Engineer: The binder covers a helical face of SirA, the sporulation inhibitor of replication protein from Sporolactobacillus, where nonpolar side chains lie among charged ones.

The target sequence is: MRSYHIYLIKDSISEHYFGKEEKLFRLFKDCRSAQDKHLKEVMYRQVCYISHHLDVRRFGMQLQTACSFMPEYTYEDPIHYLKSRRPYSEAVLELRDRELKMTAQGTSDMEVTFFEVLRKLDGHFLAIDFQRRQCAWLNPIKNADFLQSKVDLISRDSVH

The starting 63-residue minibinder is: MARRISREEARRLLEERYGPDSPLVEIFFDLADLADTEEAREEFREILAVDDLLYEIARRFFA

Co-folded model of the target and the binder:
């Protein structure tokens, strides 16, 4: 099972950290793993400063509108599903106040479809895979090399 | 009036408290540099108010 935590990063922050995602990854990782409650709160406050609080209802309606044409899509508020049988691919996207949580199984087709929908809705989503210690911006950037790296992270199809 | 703190002094204090490799140290300066309006600086200070040292450093950094 694959797991992703997805944050909507403020414009100036995402522009500054483009190509420097490892710094943000370390903040999110250390915040998640912190044992000291005070330190964890300090890190969490920085996470809140760099990211947007999500209007789950409004964003959920936007996501539903974007996905409703697909036969693979179902919705049970606040959870969005993409599921196919041949090949087996499943992605489950839960909307929360500050993050989107996605879990996936089978082939990557359904999670990649969610990533494509998300990048079209807003340019500054950062997706984090804590298990594989990877993160990437979902939206393509003017820098062609960075766009290729983003595709490589999501698809895992290319090795430079 | 509070004495303005230099970037070098601020870094020393932050590294002493959080360690030289903590993301809090580098991200503090990145975020402080991006806070280029008084409204942004106030929001940045308020987010840090849960830690007296971070709040005081931010307040003096913008002084």
């Amino acid at each position: 099972m694959r797991s992703y935590h997805i944050y909507l990063i403020k414009d100036s922050i995402s522009e500054h950290y483009f190509g420097k995602e490892e710094k943000l990854f370390r903040l999110f990782k250390d915040c998640r793993s912190a044992q000291d409650k005070h330190l964890k709160e300090v890190m969490y406050r920085q996470v809140c400063y760099i990211s947007h609080h999500l209007d789950v209802r409004r964003f959920g309606m936007q996501l539903q509108t974007a996905c409703s044409f697909m036969p693979e899509y179902t919705y049970e508020d606040p959870i969005h599903y993409l599921k196919s049988r041949r090949p087996y691919s499943e992605a489950v996207l839960e909307l929360r106040d500050r993050e989107l949580k996605m879990t996936a199984q089978g082939t990557s087709d359904m999670e990649v479809t969610f990533f494509e929908v998300l990048r079209k809705l807003d340019g500054h989503f950062l997706a984090i895979d804590f298990q594989r210690r990877q993160c990437a911006w979902l939206n393509p950037i003017k820098n062609a090399d960075f766009l290729q790296s983003k595709v490589d992270l999501i698809s895992r199809d290319s090795v430079h | 009036m509070a004495r303005r703190i230099s970037r070098e002094e601020a870094r020393r204090l932050l590294e002493e408290r959080y360690g030289p490799d903590s993301p809090l140290v580098e991200i503090f300066f990145d975020l402080a540099d991006l806070a280029d309006t008084e409204e942004a600086r106030e929001e940045f200070r308020e987010i840090l108010a849960v830690d007296d040292l971070l709040y005081e450093i931010a307040r003096r950094f913008f002084a």

How do they meet?

Analyst: Binder helix 2 lies across target Tyr17, Leu27, Val42 and Met43, while helix 3 meets target Arg45 and Tyr49. Every structure and change in binding here is computed, not measured. Each mutant is compared with the working design, the best so far.

Engineer: What happens to binding when the binder carries S22T and A35K?

Analyst: It probably deteriorates sharply. Binder loop residues Ser22 and Ala35 only graze target Arg26 and Tyr49, respectively. The mutant cannot be placed reliably, and those light contacts do not explain why.

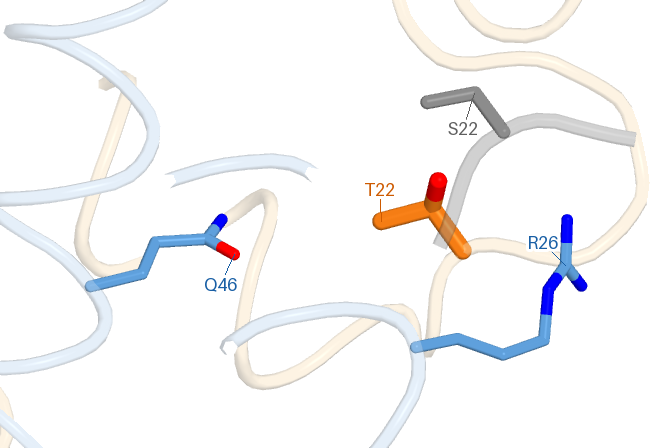
S22T overlaid on the earlier pose, with the old side chain gray, the new orange, and target Arg26 and Gln46 blue. These views use one predicted model apiece and draw its polar contacts as dashes; the description keeps to bonds found in a majority of the models.

Engineer: Tell me what Y18D, D30E and V50I do to affinity.

Analyst: They are predicted to lower it. In binder helix 1, Asp18 loses tyrosine's contact with target Leu39. In helix 2, Glu30 keeps the salt bridge to target Lys23 but loses target His16 and Tyr17. Loop residue Ile50 keeps valine's partners, so the other mutations look likelier causes.

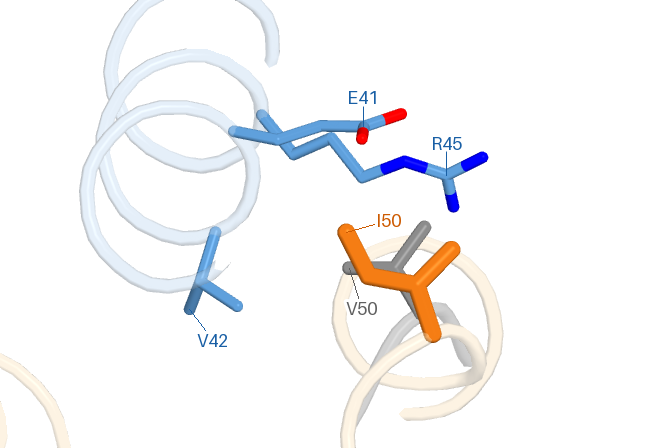
V50I beside target Glu41, Val42 and Arg45.

Engineer: Which way do L31I, L34N and I47E shift affinity?

Analyst: Downward, likely by a lot. In binder helix 2, Ile31 retains target Tyr49 and Ile50, but Asn34 only brushes target His16, where leucine rested. In helix 3, Glu47 loses target Arg45 despite their opposite charges. Giving up nonpolar packing may be the cost.

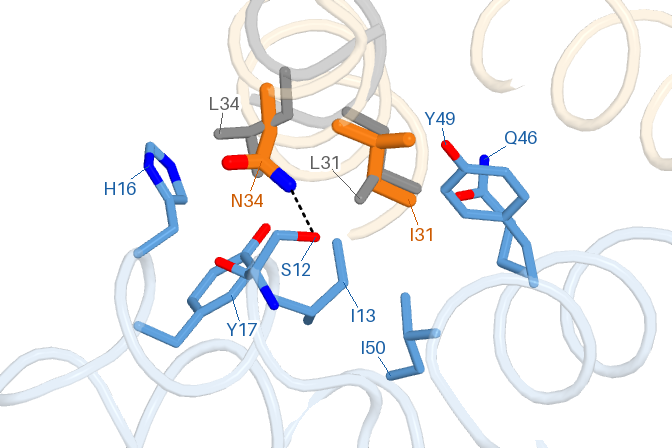
L31I and L34N near target His16, Tyr49 and Ile50.

Engineer: What would you expect from F28E, V50Q and D51N?

Analyst: Expect much weaker binding, with no dependable pose. In the working design, loop residue Val50 meets target Glu41, Val42 and Arg45, and binder Asp51 hydrogen-bonds to target His38. Phe28 in binder helix 2 hardly reaches SirA, so a charge there might disturb the binder's own fold.

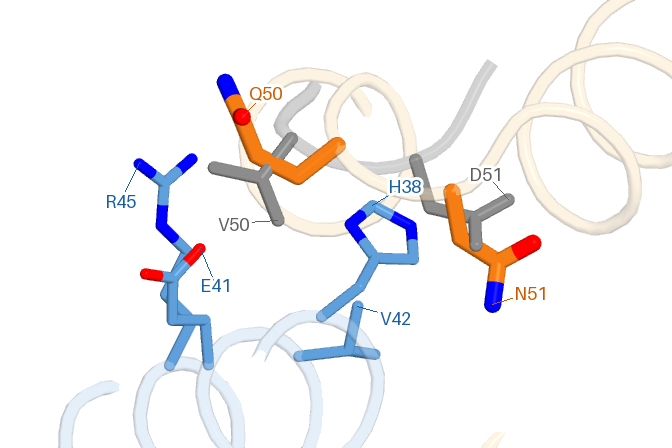
V50Q and D51N beside target His38, Glu41, Val42 and Arg45.

Engineer: After L24M, I47M and V50N, does binding go down?

Analyst: No, predicted binding goes up, and this becomes the working design. Met24 in binder helix 2 keeps target Val42, Met43 and Gln46. Binder Met47 adds target Gln46 and a backbone hydrogen bond with target Arg45, the only partner binder Asn50 retains. Flexible methionine may fit better, though no mutation is isolated.

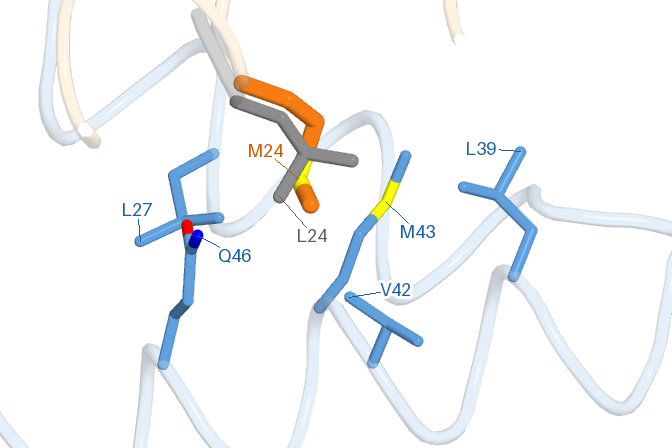
L24M among target Val42, Met43 and Gln46.

Engineer: What happens with E38P, R41K and D51N?

Analyst: Binding probably improves, and all three carry forward. Binder positions 38 and 41, in helix 3, have no lasting target contact before or after. Binder Asn51 gives up aspartate's hydrogen bond to target His38, while helix 2 gains some contacts and loses others. The contacts leave the improvement unexplained.

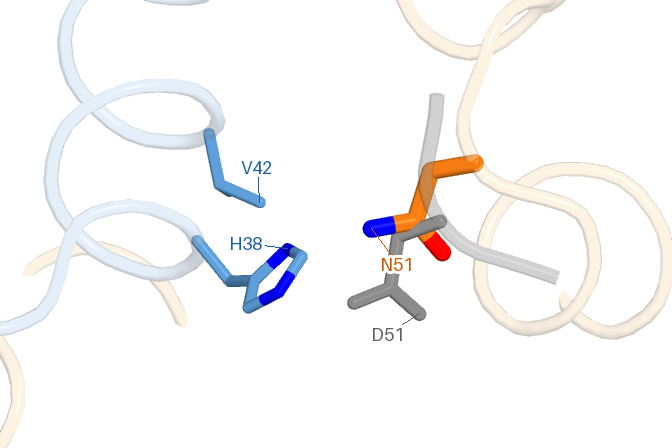
D51N near target His38 and Val42.

Engineer: What do S22T, L31P and L34Y do to affinity?

Analyst: They lower it greatly in the prediction, leaving the pose uncertain. Binder Leu31 ordinarily rests against target Tyr49 and Ile50, and binder Leu34 against target His16. Proline could disrupt the helix carrying both, though the bulkier tyrosine and the loop mutation may contribute.

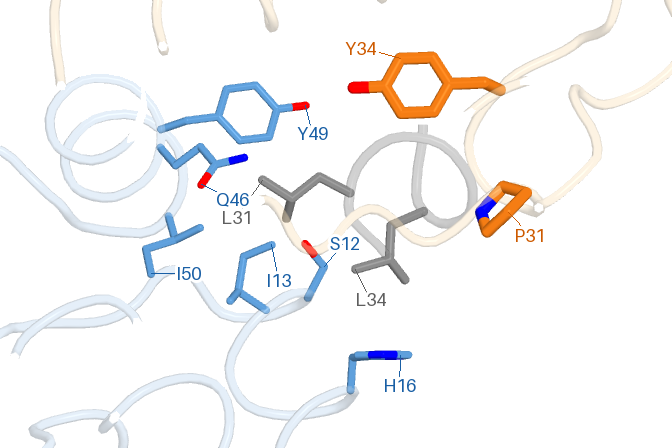
L31P and L34Y overlaid on the earlier pose near target His16, Tyr49 and Ile50.

Engineer: Predict the direction for D21G, M24L and N50S.

Analyst: Downward; affinity likely drops. Binder loop residue Gly21 preserves the backbone hydrogen bond to target Arg26, and binder Leu24 keeps methionine's partners. Binder Ser50 loses the hydrogen bond asparagine now makes to target Arg45, perhaps because serine is too short.

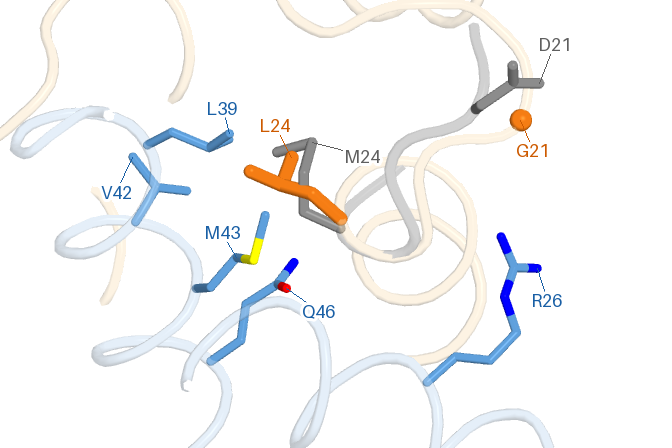
M24L and D21G near target Arg26, Val42 and Gln46.

Engineer: What should I expect from I27F and F44Q?

Analyst: Far weaker binding, probably, and no trustworthy placement. Ile27 in binder helix 2 nestles among target Tyr17, Leu27 and Gln46, where a ring may be too bulky. Glutamine at 44, in binder helix 3, also removes an aromatic partner for target Tyr49.

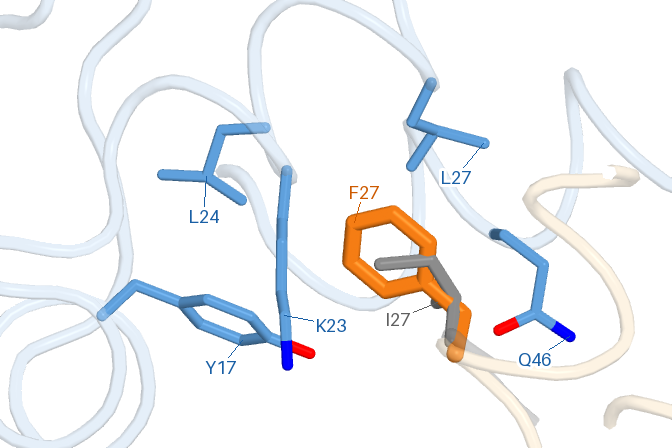
I27F among target Tyr17, Leu27 and Gln46.

Engineer: Does binding fall after R17D and F44V?

Analyst: Yes, predicted binding falls steeply. Position 17 in binder helix 1 loses a faint contact with target His38, and binder Val44 scarcely reaches target Tyr49. Both replacements of binder Phe44 fit the idea that its ring matters, though neither comes alone.

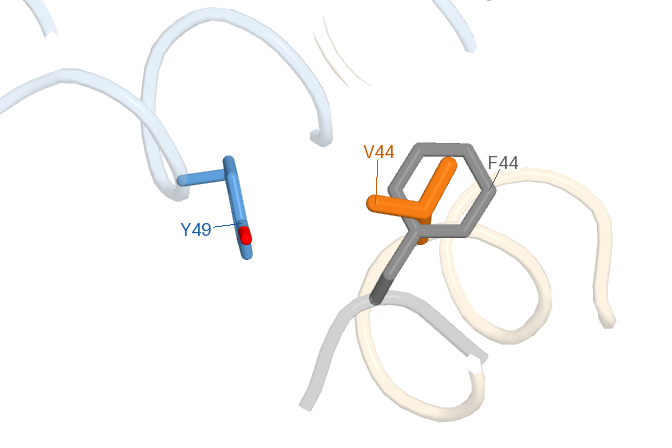
F44V beside target Tyr49.

Engineer: What happens when the binder carries P23K and D30N?

Analyst: Binding probably deteriorates badly, with no clear pose. Pro23 in binder helix 2 contacts target Arg26, Leu27, Asp30 and Met43, and lysine could be repelled by that arginine. Neutralizing binder Asp30 also forfeits its salt bridge to target Lys23.

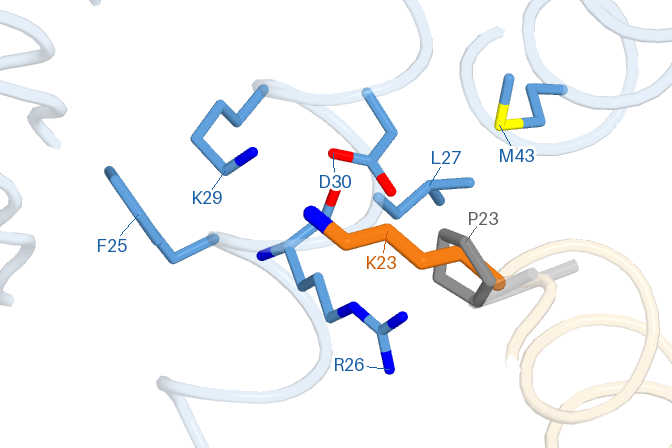
P23K overlaid on the earlier pose near target Arg26, Leu27 and Asp30.

Engineer: Tell me what A35F and M47P do to affinity.

Analyst: They are predicted to lower it substantially. Binder Phe35 finds no stable partner on SirA. Binder Pro47 keeps target Tyr49 but loses target Arg45 and Gln46, including the backbone hydrogen bond. Proline lacks methionine's reach and may distort helix 3.

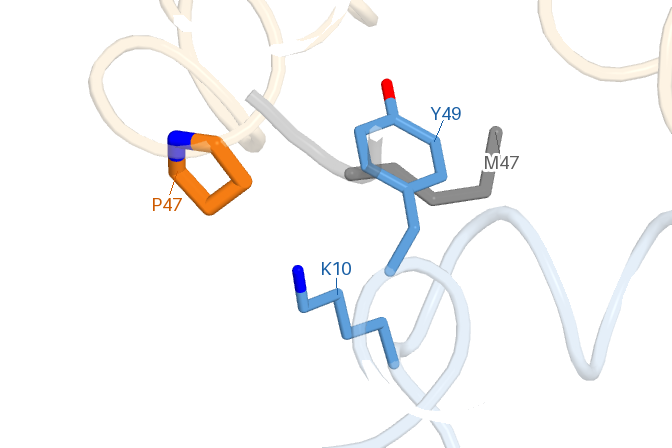
M47P near target Lys10 and Tyr49, with the old binder overlaid on the new pose.

Engineer: Which way does affinity move with F28H and D30Q?

Analyst: Likely far downward, and the placement is unresolved. Glutamine lacks the charge that pairs binder Asp30 with target Lys23, and its length may spoil the hydrogen bond to target Tyr17. Binder Phe28 only skims target Gln46, so histidine might act through the fold.

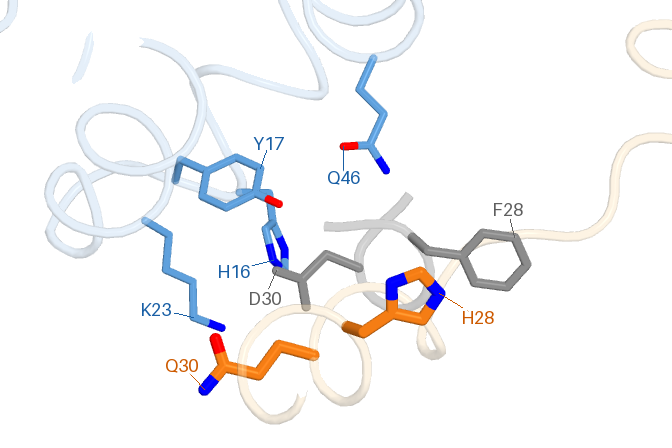
D30Q and F28H overlaid on the earlier pose near target Tyr17, Lys23 and Gln46.

Engineer: What would you expect with P23I and L54M?

Analyst: Expect stronger binding; both join the working design. Binder Ile23 keeps target Arg26, Leu27 and Asp30, trading target Met43 for Lys23. Met54 in binder helix 4 retains target Val42. Binder Tyr18 gains a hydrogen bond to target His38, and binder Met24 picks up target Leu39 and Met43. Together, the mutations may seat the binder more snugly.

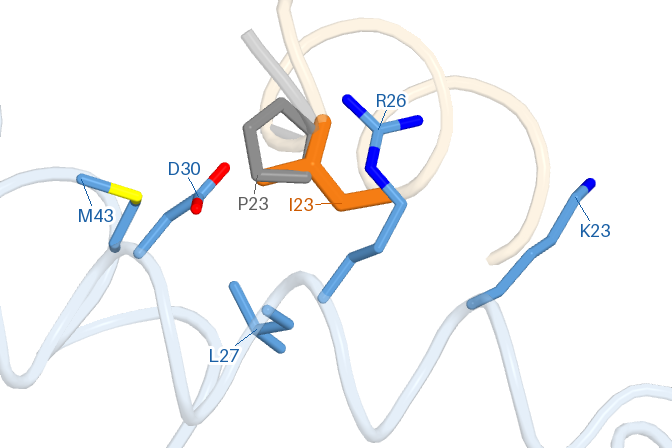
P23I among target Lys23, Arg26, Leu27 and Asp30.

Engineer: Does binding go down after L34R, E46F and N50Q?

Analyst: Yes, it is predicted to. Binder Arg34 still meets target His16, but Phe46 in binder helix 3 loses glutamate's backbone hydrogen bond with target Arg45. Binder Gln50 drops asparagine's hydrogen bonds to target Glu41 and Arg45, suggesting this polar network matters.

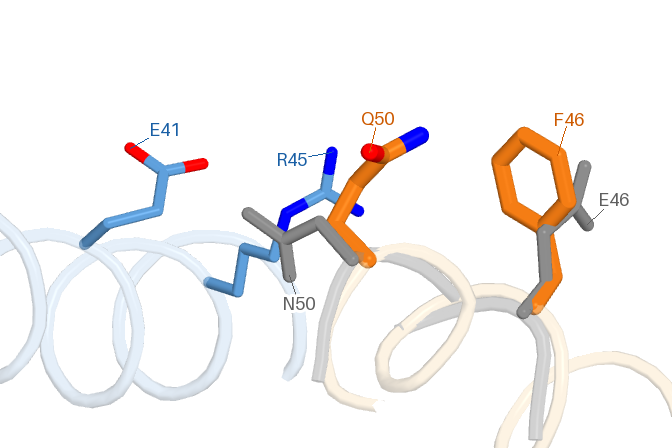
N50Q and E46F beside target Glu41 and Arg45.

Engineer: What happens to binding with F28L, A49R and N50Q?

Analyst: It probably deteriorates greatly. Binder Leu28 still grazes target Gln46, while Arg49 in binder helix 3 loses alanine's light contact with target Arg45, possibly through repulsion. Binder Gln50 bonds to that arginine but loses target Glu41. Binder Ile27 also loses target Tyr17 and Gln46, hinting at a shifted helix 2.

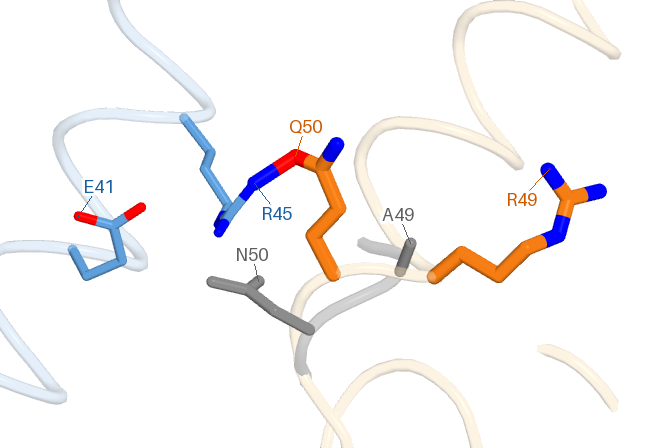
N50Q and A49R beside target Glu41 and Arg45.

Engineer: What do D21K, L31K and E43R do to affinity?

Analyst: They lower predicted affinity severely, and no credible pose emerges. Binder Lys31 puts charge where leucine covers target Tyr49 and Ile50. Binder Lys21, replacing a neighbor of target Arg26, and Arg43 in binder helix 3 add positive charge that SirA's basic residues may repel.

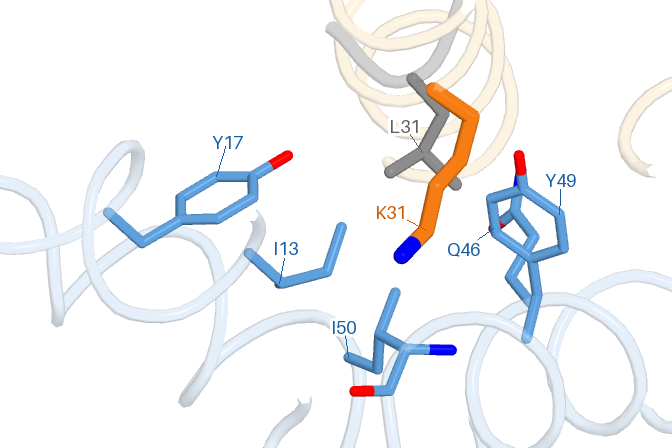
L31K overlaid on the earlier pose near target Tyr49 and Ile50.

Engineer: Predict the shift for I23V, E46L and N50I.

Analyst: Affinity likely drops a long way. The smaller binder Val23 loses target Lys23, and binder Leu46 loses the backbone bond with target Arg45. Binder Ile50 touches target Glu41 and Arg45, but its side chain cannot hydrogen-bond. New contacts elsewhere apparently do not compensate.

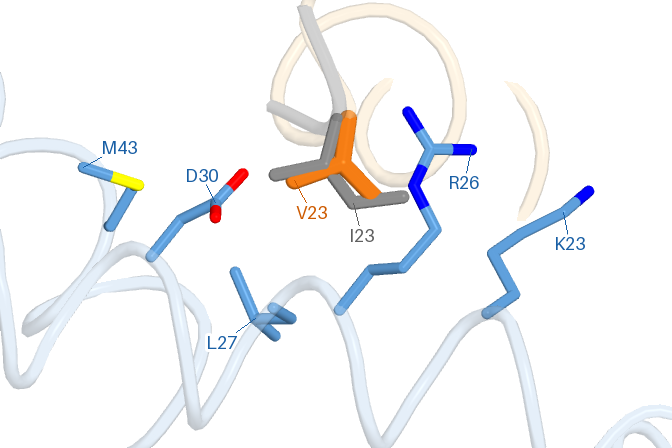
I23V near target Lys23, Arg26, Leu27 and Asp30.

Engineer: Which design comes out best overall?

Analyst: The one carrying P23I, L24M, E38P, R41K, I47M, V50N, D51N and L54M. It is predicted to bind far better than the start, with a confidently modelled interface.

Its sequence is: MARRISREEARRLLEERYGPDSIMVEIFFDLADLADTPEAKEEFREMLANNDLMYEIARRFFA

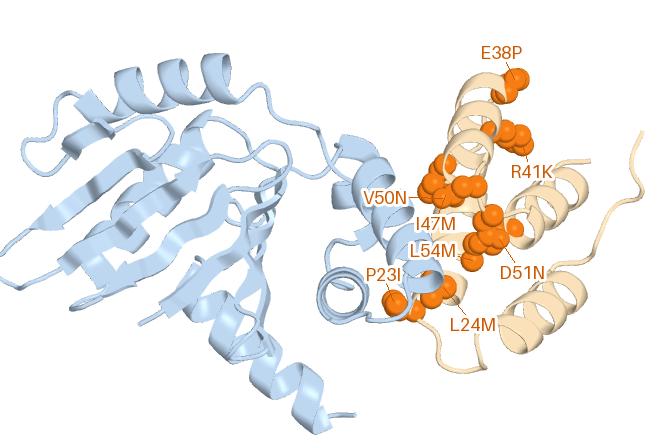
The final complex, with the target pale blue, the binder pale orange and side chains that differ from the start as orange spheres.

Engineer: So what does SirA want from a binder?

Analyst: The predictions favor a nonpolar face on binder helix 2: Ile23 and Ile27 against target Leu27, Met24 against target Leu39, Val42 and Met43, and Leu31 against target Tyr49 and Ile50. The binder's aromatic Phe44 and flexible Met47 also cover that tyrosine, while its Tyr18, Leu34 and Met54 extend the packing.

They also favor short polar side chains at particular spots: binder Asp30 for target Tyr17 and Lys23, and binder Asn50 for target Glu41 and Arg45, supported by backbone hydrogen bonds involving binder Glu46 and Met47.

They disfavor mutants with proline at binder 31 or 47, lysine at 23 or 31, or replacements of binder Phe28, Asp30, Phe44 or Asn50. Because the mutations come in groups, each single-position preference remains an inference.